# A nanobody interface with a Marinilactibacillus DUF2922 domain-containing protein

Target sequence: MSTTLELRFKTGEGKSKTLGISQPVMGLDSEVVEAAMQKVVDQNMFEKEGVNLFESIKGARYVTRTVDELFETE

Starting nanobody sequence: QVQLVESGGGSVQAGGSLRLSCAASGSTEYIFLVGWFRQAPGKEREGVAALVVNDGETYYANSVKGRFTVSLDNAKNTVYLQMNSLKPEDTALYYCAAIGLRAIGTSGHGGFDYWGQGTQVTVSA

Predicted starting complex, target first:
Amino acid sequence: MSTTLELRFKTGEGKSKTLGISQPVMGLDSEVVEAAMQKVVDQNMFEKEGVNLFESIKGARYVTRTVDELFETE
Amino acid sequence: QVQLVESGGGSVQAGGSLRLSCAASGSTEYIFLVGWFRQAPGKEREGVAALVVNDGETYYANSVKGRFTVSLDNAKNTVYLQMNSLKPEDTALYYCAAIGLRAIGTSGHGGFDYWGQGTQVTVSA
């Protein structure tokens, strides 16, 4: 039904930060995606309350959601 | 191939406002993040604001937080930077830049893939 490309990062606190891209270009090479994510990491301008939001790359994945409706009243 | 064209720069007194525009053309479906950068004479270029194209999430440098707002008009493929409460230290050449999810061979070492020509913002005391 719908696909999101999730770009997953670790913050400077070791927590997760994910950027979601709806209706992504499908079939992207992992090297291309990783290079784009590394550009975000290299900017070092994304800080909130002293924490770098994009400290390192965690991973990337396509997430597809399918809904099979059993019932809806409207 | 993506082209970025900035506009809206100019001169304004401190406390004033300006809105910069960054119009994108070409293969824009591959763009996932747009950023605004600035460089004052004799200083290093610094990031000012950024917007994740698809989910609209925005990020700001501490020096502009609360004063600058970045937004996107998808219909026009245009990103805006609204600059309010301008200060003399905001004087700089402002650049629009973008990161895309395009083919291998794009620079991965801190450089955005696409850059505009820059638009000058001058804030007088």
């Amino acid at each position: 039904m719908s696909t999101t490309l999730e770009l997953r990062f670790k913050t400077g606190e070791g927590k997760s930060k994910t950027l979601g891209i709806s209706q992504p270009v499908m079939g992207l090479d992992s090297e291309v995606v990783e290079a784009a994510m590394q550009k975000v990491v290299d900017q070092n301008m994304f800080e909130k309350e002293g924490v770098n939001l994009f400290e390192s790359i965690k991973g990337a994945r396509y997430v597809t959601r399918t809904v099979d409706e059993l019932f809806e009243t409207e | 191939q993506v082209q970025l064209v900035e506009s809206g720069g100019g001169s304004v007194q401190a406390g004033g406002s300006l809105r910069l525009s960054c119009a994108a053309s070409g293969s824009t479906e591959y763009i996932f993040l747009v950023g605004w950068f600035r460089q004052a004479p004799g200083k290093e270029r610094e990031g000012v604001a950024a917007l994740v194209v698809n989910d609209g999430e925005t990020y700001y440098a501490n020096s502009v937080k609360g004063r600058f707002t970045v937004s996107l008009d998808n219909a026009k493929n245009t990103v805006y930077l609204q600059m309010n409460s301008l200060k003399p230290e905001d004087t700089a050449l402002y650049y629009c830049a973008a990161i895309g999810l395009r083919a291998i061979g794009t620079s991965g070492h801190g450089g955005f893939d696409y850059w505009g020509q820059g638009t000058q913002v001058t804030v007088s005391a």

The site on this DUF2922 domain-containing protein spans strands bearing Leu7, Leu19 and Ile21, a helical face bearing Ala36, Lys39, Val40 and Gln43, and loops bearing Val25, Leu28, Met45 and Phe46. The nanobody binder meets it mainly through its three variable loops, CDR1, CDR2 and CDR3. Numbering is sequential along each chain and follows no antibody scheme. All structures and effects of sequence changes are computed, not measured. Each round applies its swaps to the working design, the best so far.

## CDR3 and the strand edge

Round 1 makes Thr106Asp+Gly111Asn+Asp113Phe in CDR3. Thr106 grazes target Lys39, Gly111 grazes target Lys39 and Gln43, and Asp113 forms a salt bridge with that lysine. The variant is predicted to bind less tightly than the starting design and is dropped. No reliable bound arrangement emerges. Losing the charge pair is a plausible cause, though the swaps cannot be separated.

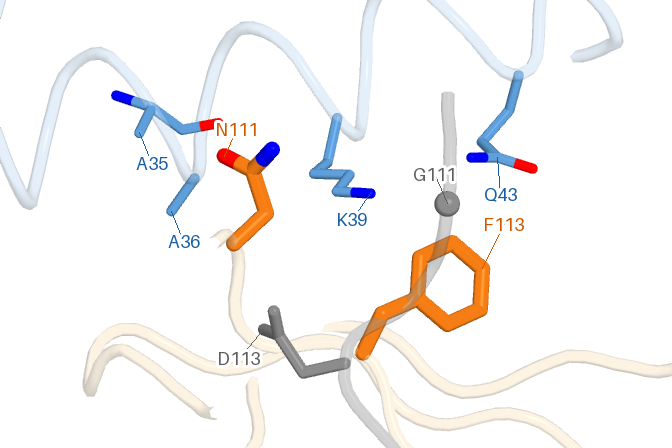
Asp113Phe and Gly111Asn near target Lys39 and Gln43, with old side chains gray, new ones orange and target residues blue. These views use one predicted model apiece and draw its polar contacts as dashes; only those that persist from model to model count as bonds in the text.

Round 2 tries Asn54Tyr+Gly100Ser+Asp113Asn. In CDR2, Asn54 lies against target Ile21 and hydrogen-bonds to target Ser22. In CDR3, Gly100 skims target Ala36 and Asp113 pairs with target Lys39. The predicted change is a large decrease in binding, so the starting design stays. Placement on the target is again uncertain. Asparagine lacks aspartate's charge, which may contribute.

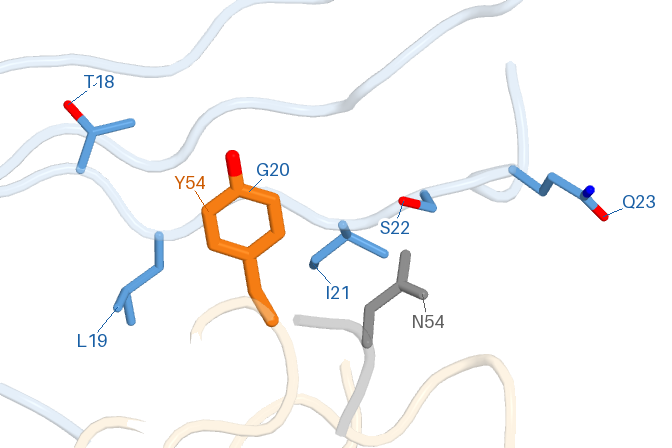
Asn54Tyr beside target residues Thr18 through Gln23.

Round 3 makes Asn54Gly alone, removing the side chain that meets target Ile21 and Ser22. The swap is predicted to favor binding and enters the working design. Gly54 makes only faint contact, but binder Asp55 gains a backbone hydrogen bond with target Gly20, and binder Tyr30 reaches target Leu28. The loop may settle differently along the strand, making asparagine's hydrogen bonds dispensable.

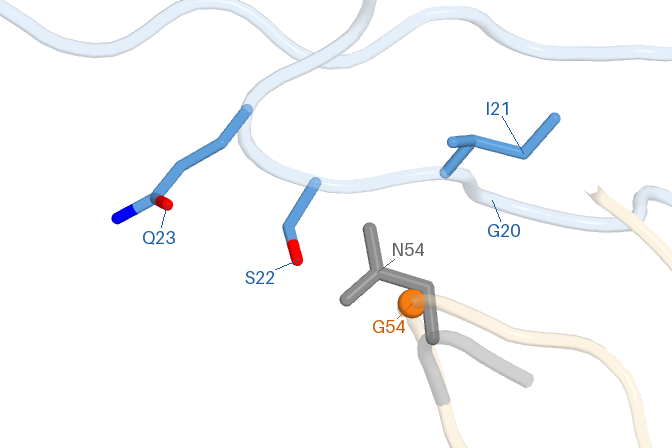
Asn54Gly with target Gly20, Ile21, Ser22 and Gln23.

## The hydrophobic patches

Round 4 combines Tyr30Gly+Val52Ser+Ser107Gly. Tyr30 in CDR1 rests on target Val25 and Leu28, Val52 in CDR2 meets target Leu19, and Ser107 in CDR3 has no persistent partner. The swaps leave a predicted binder of about equal strength and are not kept. Gly30 loses contact, Ser52 only brushes the strand, and the backbone bond from binder Asp55 disappears. New packing of binder Phe37 on target Met45 and binder Leu101 on target Ile21 may compensate.

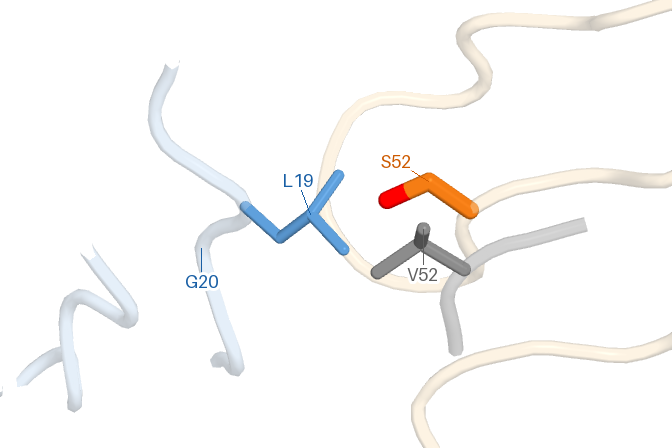
Val52Ser beside target Leu19 and Gly20.

Round 5 introduces Tyr30Trp+Leu101Thr+Gly111Ile. Tyr30 and CDR3's Leu101 both lean on target Leu28, Tyr30 also covers target Val25, and Gly111 grazes target Lys39. The variant is expected to bind much less tightly and is discarded. With no dependable model of the complex, the cause is unclear. A larger ring and a shorter, more polar side chain could both disturb the nonpolar patch.

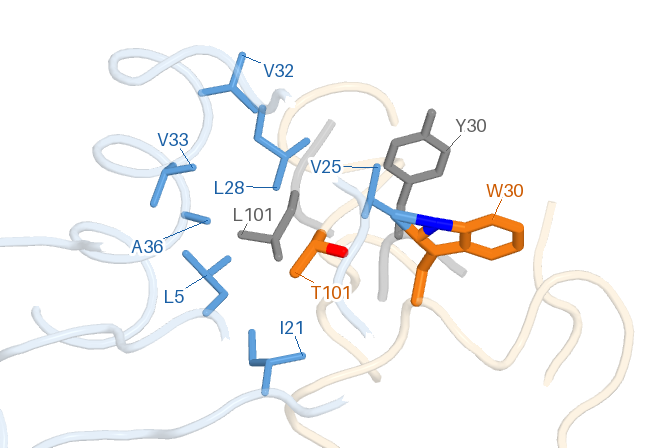
Leu101Thr and Tyr30Trp among target Ile21, Val25, Leu28 and Val33.

Round 6 makes Val52Phe+Ile99Leu+Ala103Arg. Val52 touches target Leu19, while in CDR3 Ile99 meets target Ala36 and Lys39, and Ala103 skims target Val32. Predicted binding increases, and all three swaps are carried forward. Phe52 spans target Leu19, Phe46 and Phe54, and Leu99 retains only the lysine contact. Arg103 forms a salt bridge with target Asp29 and lies along target Val32. Binder Leu101 gains target Val33, although Asp55 loses its backbone bond. Greater hydrophobic burial and the new charge pair are both plausible contributors.

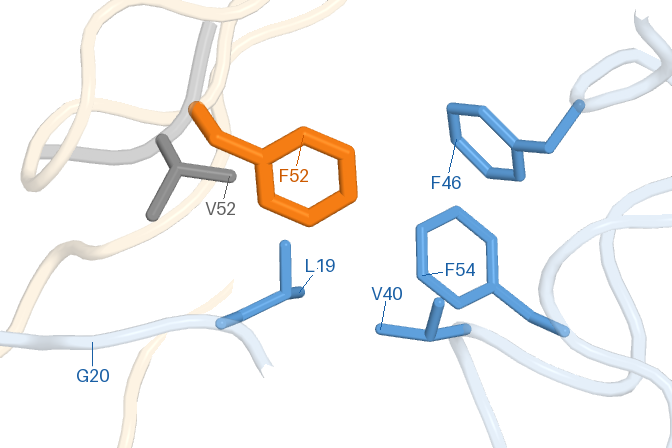
Val52Phe with target Leu19, Val40, Phe46 and Phe54.

Round 7 tests Tyr30Gly+Ser107Gly+Gly108Arg. Tyr30 covers target Val25 and Leu28, Ser107 now skims target Lys39, and Gly108 has no regular partner. The combination is predicted to disfavor binding and is set aside. Gly30 keeps only a trace of contact, Arg108 finds no partner, and binder Arg103 leaves target Val32. Lost packing may matter, though removing Tyr30 is tolerated in round 4's combination.

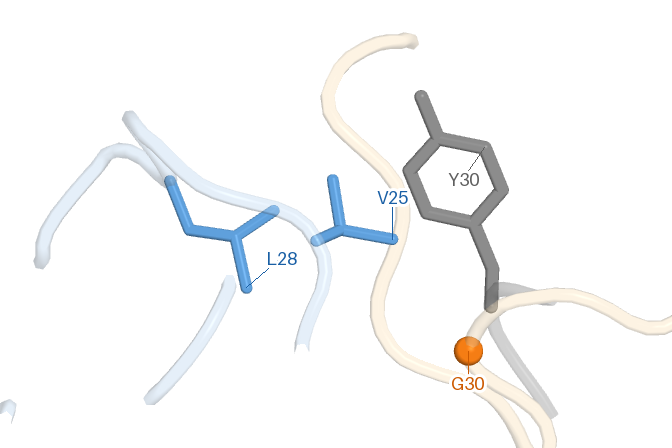
Tyr30Gly next to target Val25 and Leu28.

## The CDR3 base and target Lys39

Round 8 makes Gly111Glu, where glycine lightly contacts target Lys39 and Gln43. The swap leaves predicted binding about the same and is not adopted. Glu111 only brushes the lysine and forms no salt bridge, suggesting that a nearby opposite charge adds little without suitable geometry.

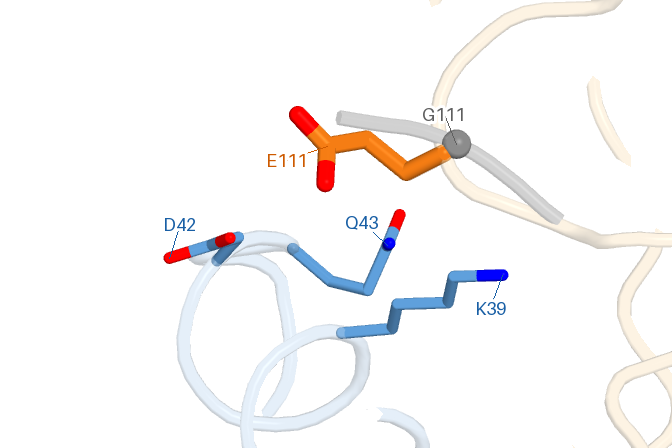
Gly111Glu near target Lys39, Asp42 and Gln43.

Round 9 applies Tyr30Gly+Phe112Ser+Asp113Ile. These positions engage, respectively, the target's Val25 and Leu28 patch, Gln43 and Lys39. The variant is expected to bind less tightly, and the working design stands. Gly30 loses its partners, Ser112 merely skims the lysine, and Ile113 rests against it without a charge pair. Binder Phe32 also loses target Ala36. New contacts elsewhere apparently fail to offset the loss of two rings and a salt bridge.

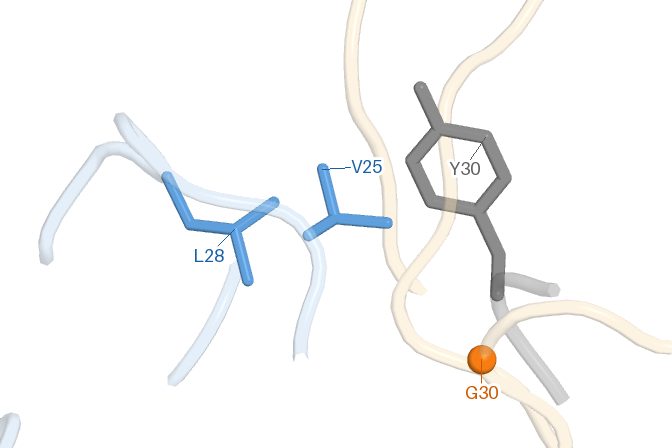
Tyr30Gly with target Val25 and Leu28.

Round 10 makes Asp113Glu, lengthening the partner of target Lys39 by one methylene group. The predicted change is a decrease in binding, so aspartate stays. Glu113 holds no lasting contact, and binder Arg103 slips off target Val32. Since the charge is unchanged, this salt bridge probably depends on side-chain length too, consistent with every design that replaces Asp113 faring worse.

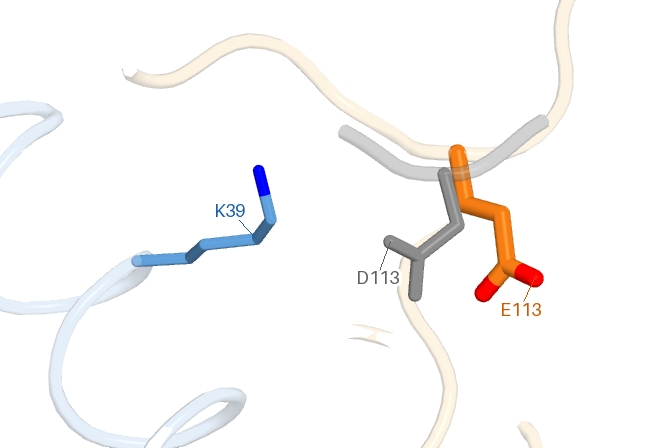
Asp113Glu beside target Lys39.

## The CDR2 face

Round 11 makes Ala50Phe in CDR2, where alanine touches target Met45 and Phe46. The swap is predicted to favor binding and joins the working design. Phe50 has the same partners, but its ring probably buries more of their nonpolar surface than a methyl group can.

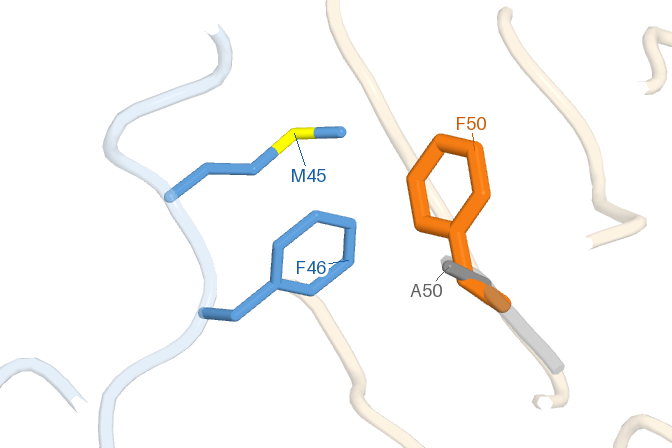
Ala50Phe against target Met45 and Phe46.

Round 12 combines Gly54Tyr+Asp55Ser+Gly111Ile. Gly54 and Asp55 skim the target strand around Gly20, and Gly111 skims target Lys39 and Gln43. The swaps yield a stronger predicted binder, and all are kept. Tyr54 rests on target Ile21, Ser55 has no stable partner, and Ile111 makes a backbone hydrogen bond to target Lys39. Binder Phe32, Thr58 and Tyr59 gain contacts with target Leu19, Lys48 and Glu47, respectively. The gain may be spread across the interface. Tyr54 and Ile111 also appear in the much poorer variants of rounds 2 and 5, so those outcomes likely reflect the accompanying swaps or the earlier background.

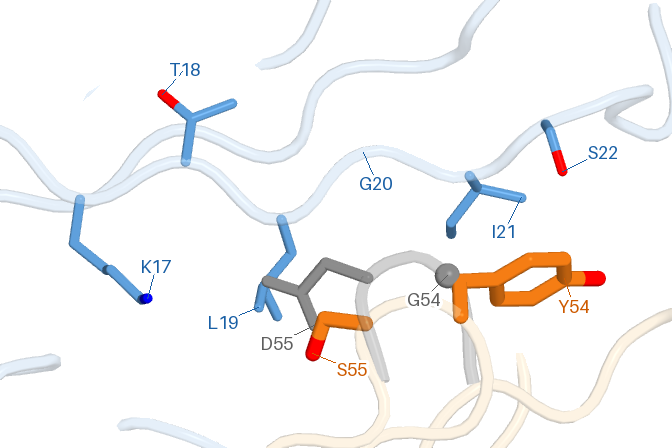
Gly54Tyr and Asp55Ser along target residues Lys17 through Ser22.

## The rim and the central pocket

Round 13 makes Arg103Tyr, replacing the residue that pairs with target Asp29 and lies on target Val32. The variant is expected to bind about as well as the working design, which keeps arginine. Tyr103 only grazes the valine, while binder Ile104 gains contact with target Glu31 and Val32. That packing may make up for the lost salt bridge.

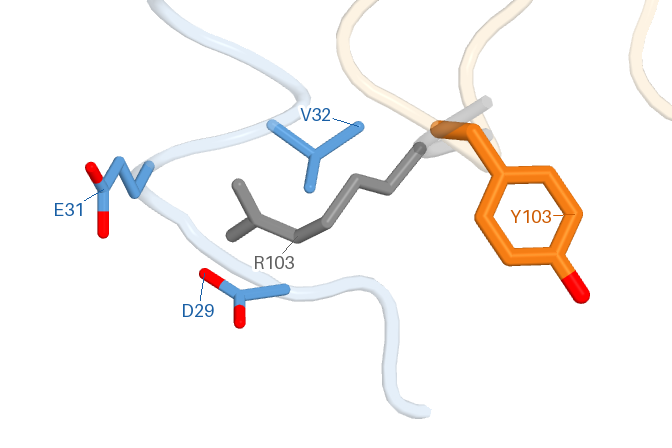
Arg103Tyr near target Asp29, Glu31 and Val32.

Round 14 tries Tyr30Trp+Glu57Gln+Thr58Ile. Tyr30 covers target Val25 and Leu28. In CDR2, Glu57 forms a salt bridge with target Lys17, and Thr58 makes a backbone hydrogen bond to target Lys48. Predicted binding falls sharply, and the swaps are dropped. Trp30 retains only Val25, both CDR2 positions disengage, and binder Leu33 loses target Phe46. The lost polar links may be responsible, but Trp30, shared with round 5, is also suspect.

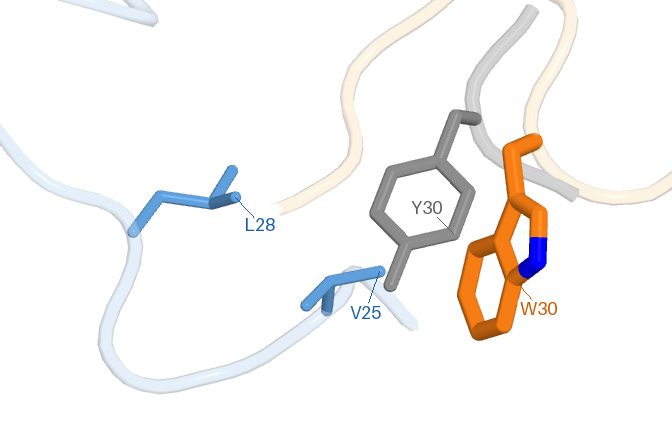
Tyr30Trp beside target Val25 and Leu28.

Round 15 makes Phe112Tyr, where the ring lies against target Gln43. The swap is predicted to be roughly binding-neutral and is not kept. Tyr112 preserves the packing and adds a hydrogen bond to the glutamine, while other contacts shift both ways. The bond may simply replace one that the groups would otherwise make with water.

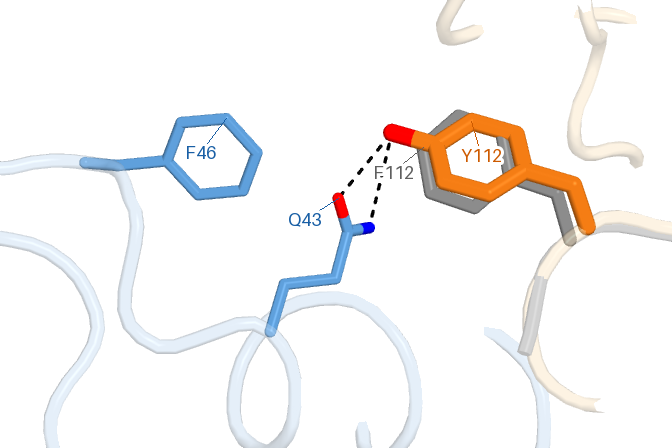
Phe112Tyr with target Gln43 and Phe46.

Round 16 makes Phe32Trp in CDR1, where phenylalanine sits among target Leu7, Leu19, Ile21, Ala36 and Val40. The swap leaves a much weaker predicted binder and is rejected. Trp32 reaches target Met37 but loses Ile21, while binder Leu33 and Leu101 lose target Phe46 and Val33, respectively. The larger ring probably fits the pocket poorly and displaces neighboring contacts.

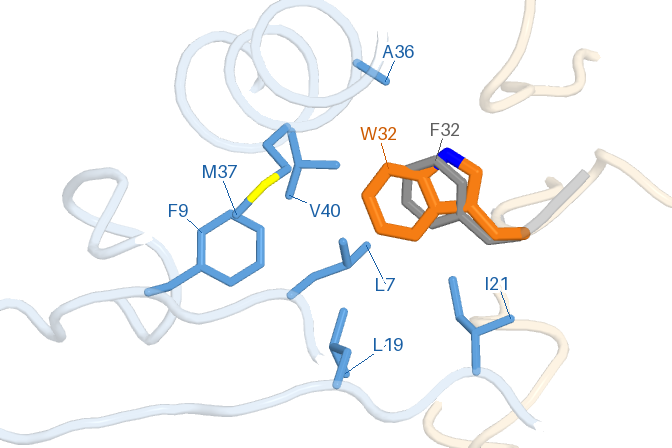
Phe32Trp among target Leu7, Leu19, Ile21, Ala36, Met37 and Val40.

## The interface as a whole

The best design is that of round 12, carrying Ala50Phe+Val52Phe+Asn54Tyr+Asp55Ser+Ile99Leu+Ala103Arg+Gly111Ile relative to the start. It is predicted to bind far better than the starting nanobody, and its interface is modelled with confidence.

Final nanobody sequence: QVQLVESGGGSVQAGGSLRLSCAASGSTEYIFLVGWFRQAPGKEREGVAFLFVYSGETYYANSVKGRFTVSLDNAKNTVYLQMNSLKPEDTALYYCAALGLRRIGTSGHGIFDYWGQGTQVTVSA

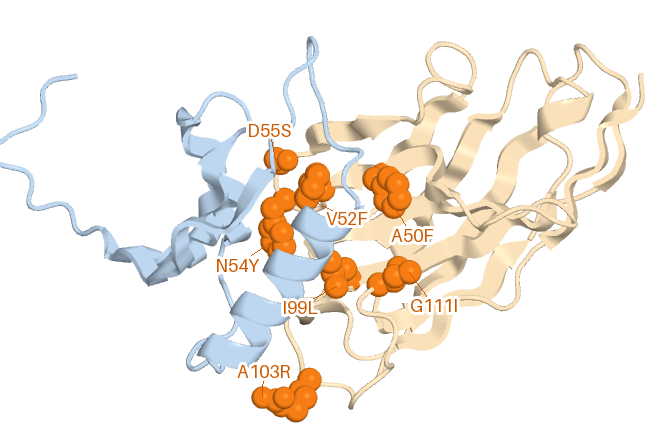
The final complex, with the target pale blue, the binder pale orange and side chains that differ from the start as orange spheres.

The predictions favor a hydrophobic center with well-fitted aromatic rings. Binder Phe32 fills the pocket between the target's strands and helix, while binder Phe50, Phe52, Leu33 and Tyr59 surround target Phe46. Of these, positions 32 and 50 have direct support for phenylalanine from single swaps. Binder Tyr30 and Leu101 cover the nonpolar patch at target Leu28, and Tyr54 covers target Ile21, though their individual contributions remain unresolved.

At the edges, the predictions favor the short acid Asp113 opposite target Lys39 and, less certainly, retaining binder Glu57 opposite target Lys17. Binder position 112 accepts phenylalanine or tyrosine against target Gln43, position 103 accepts arginine or tyrosine, and position 111 tolerates varied side chains. They argue against tryptophan at binder position 32 and possibly 30, against lengthening or neutralizing Asp113, and against assuming that an extra charge or hydrogen bond will help.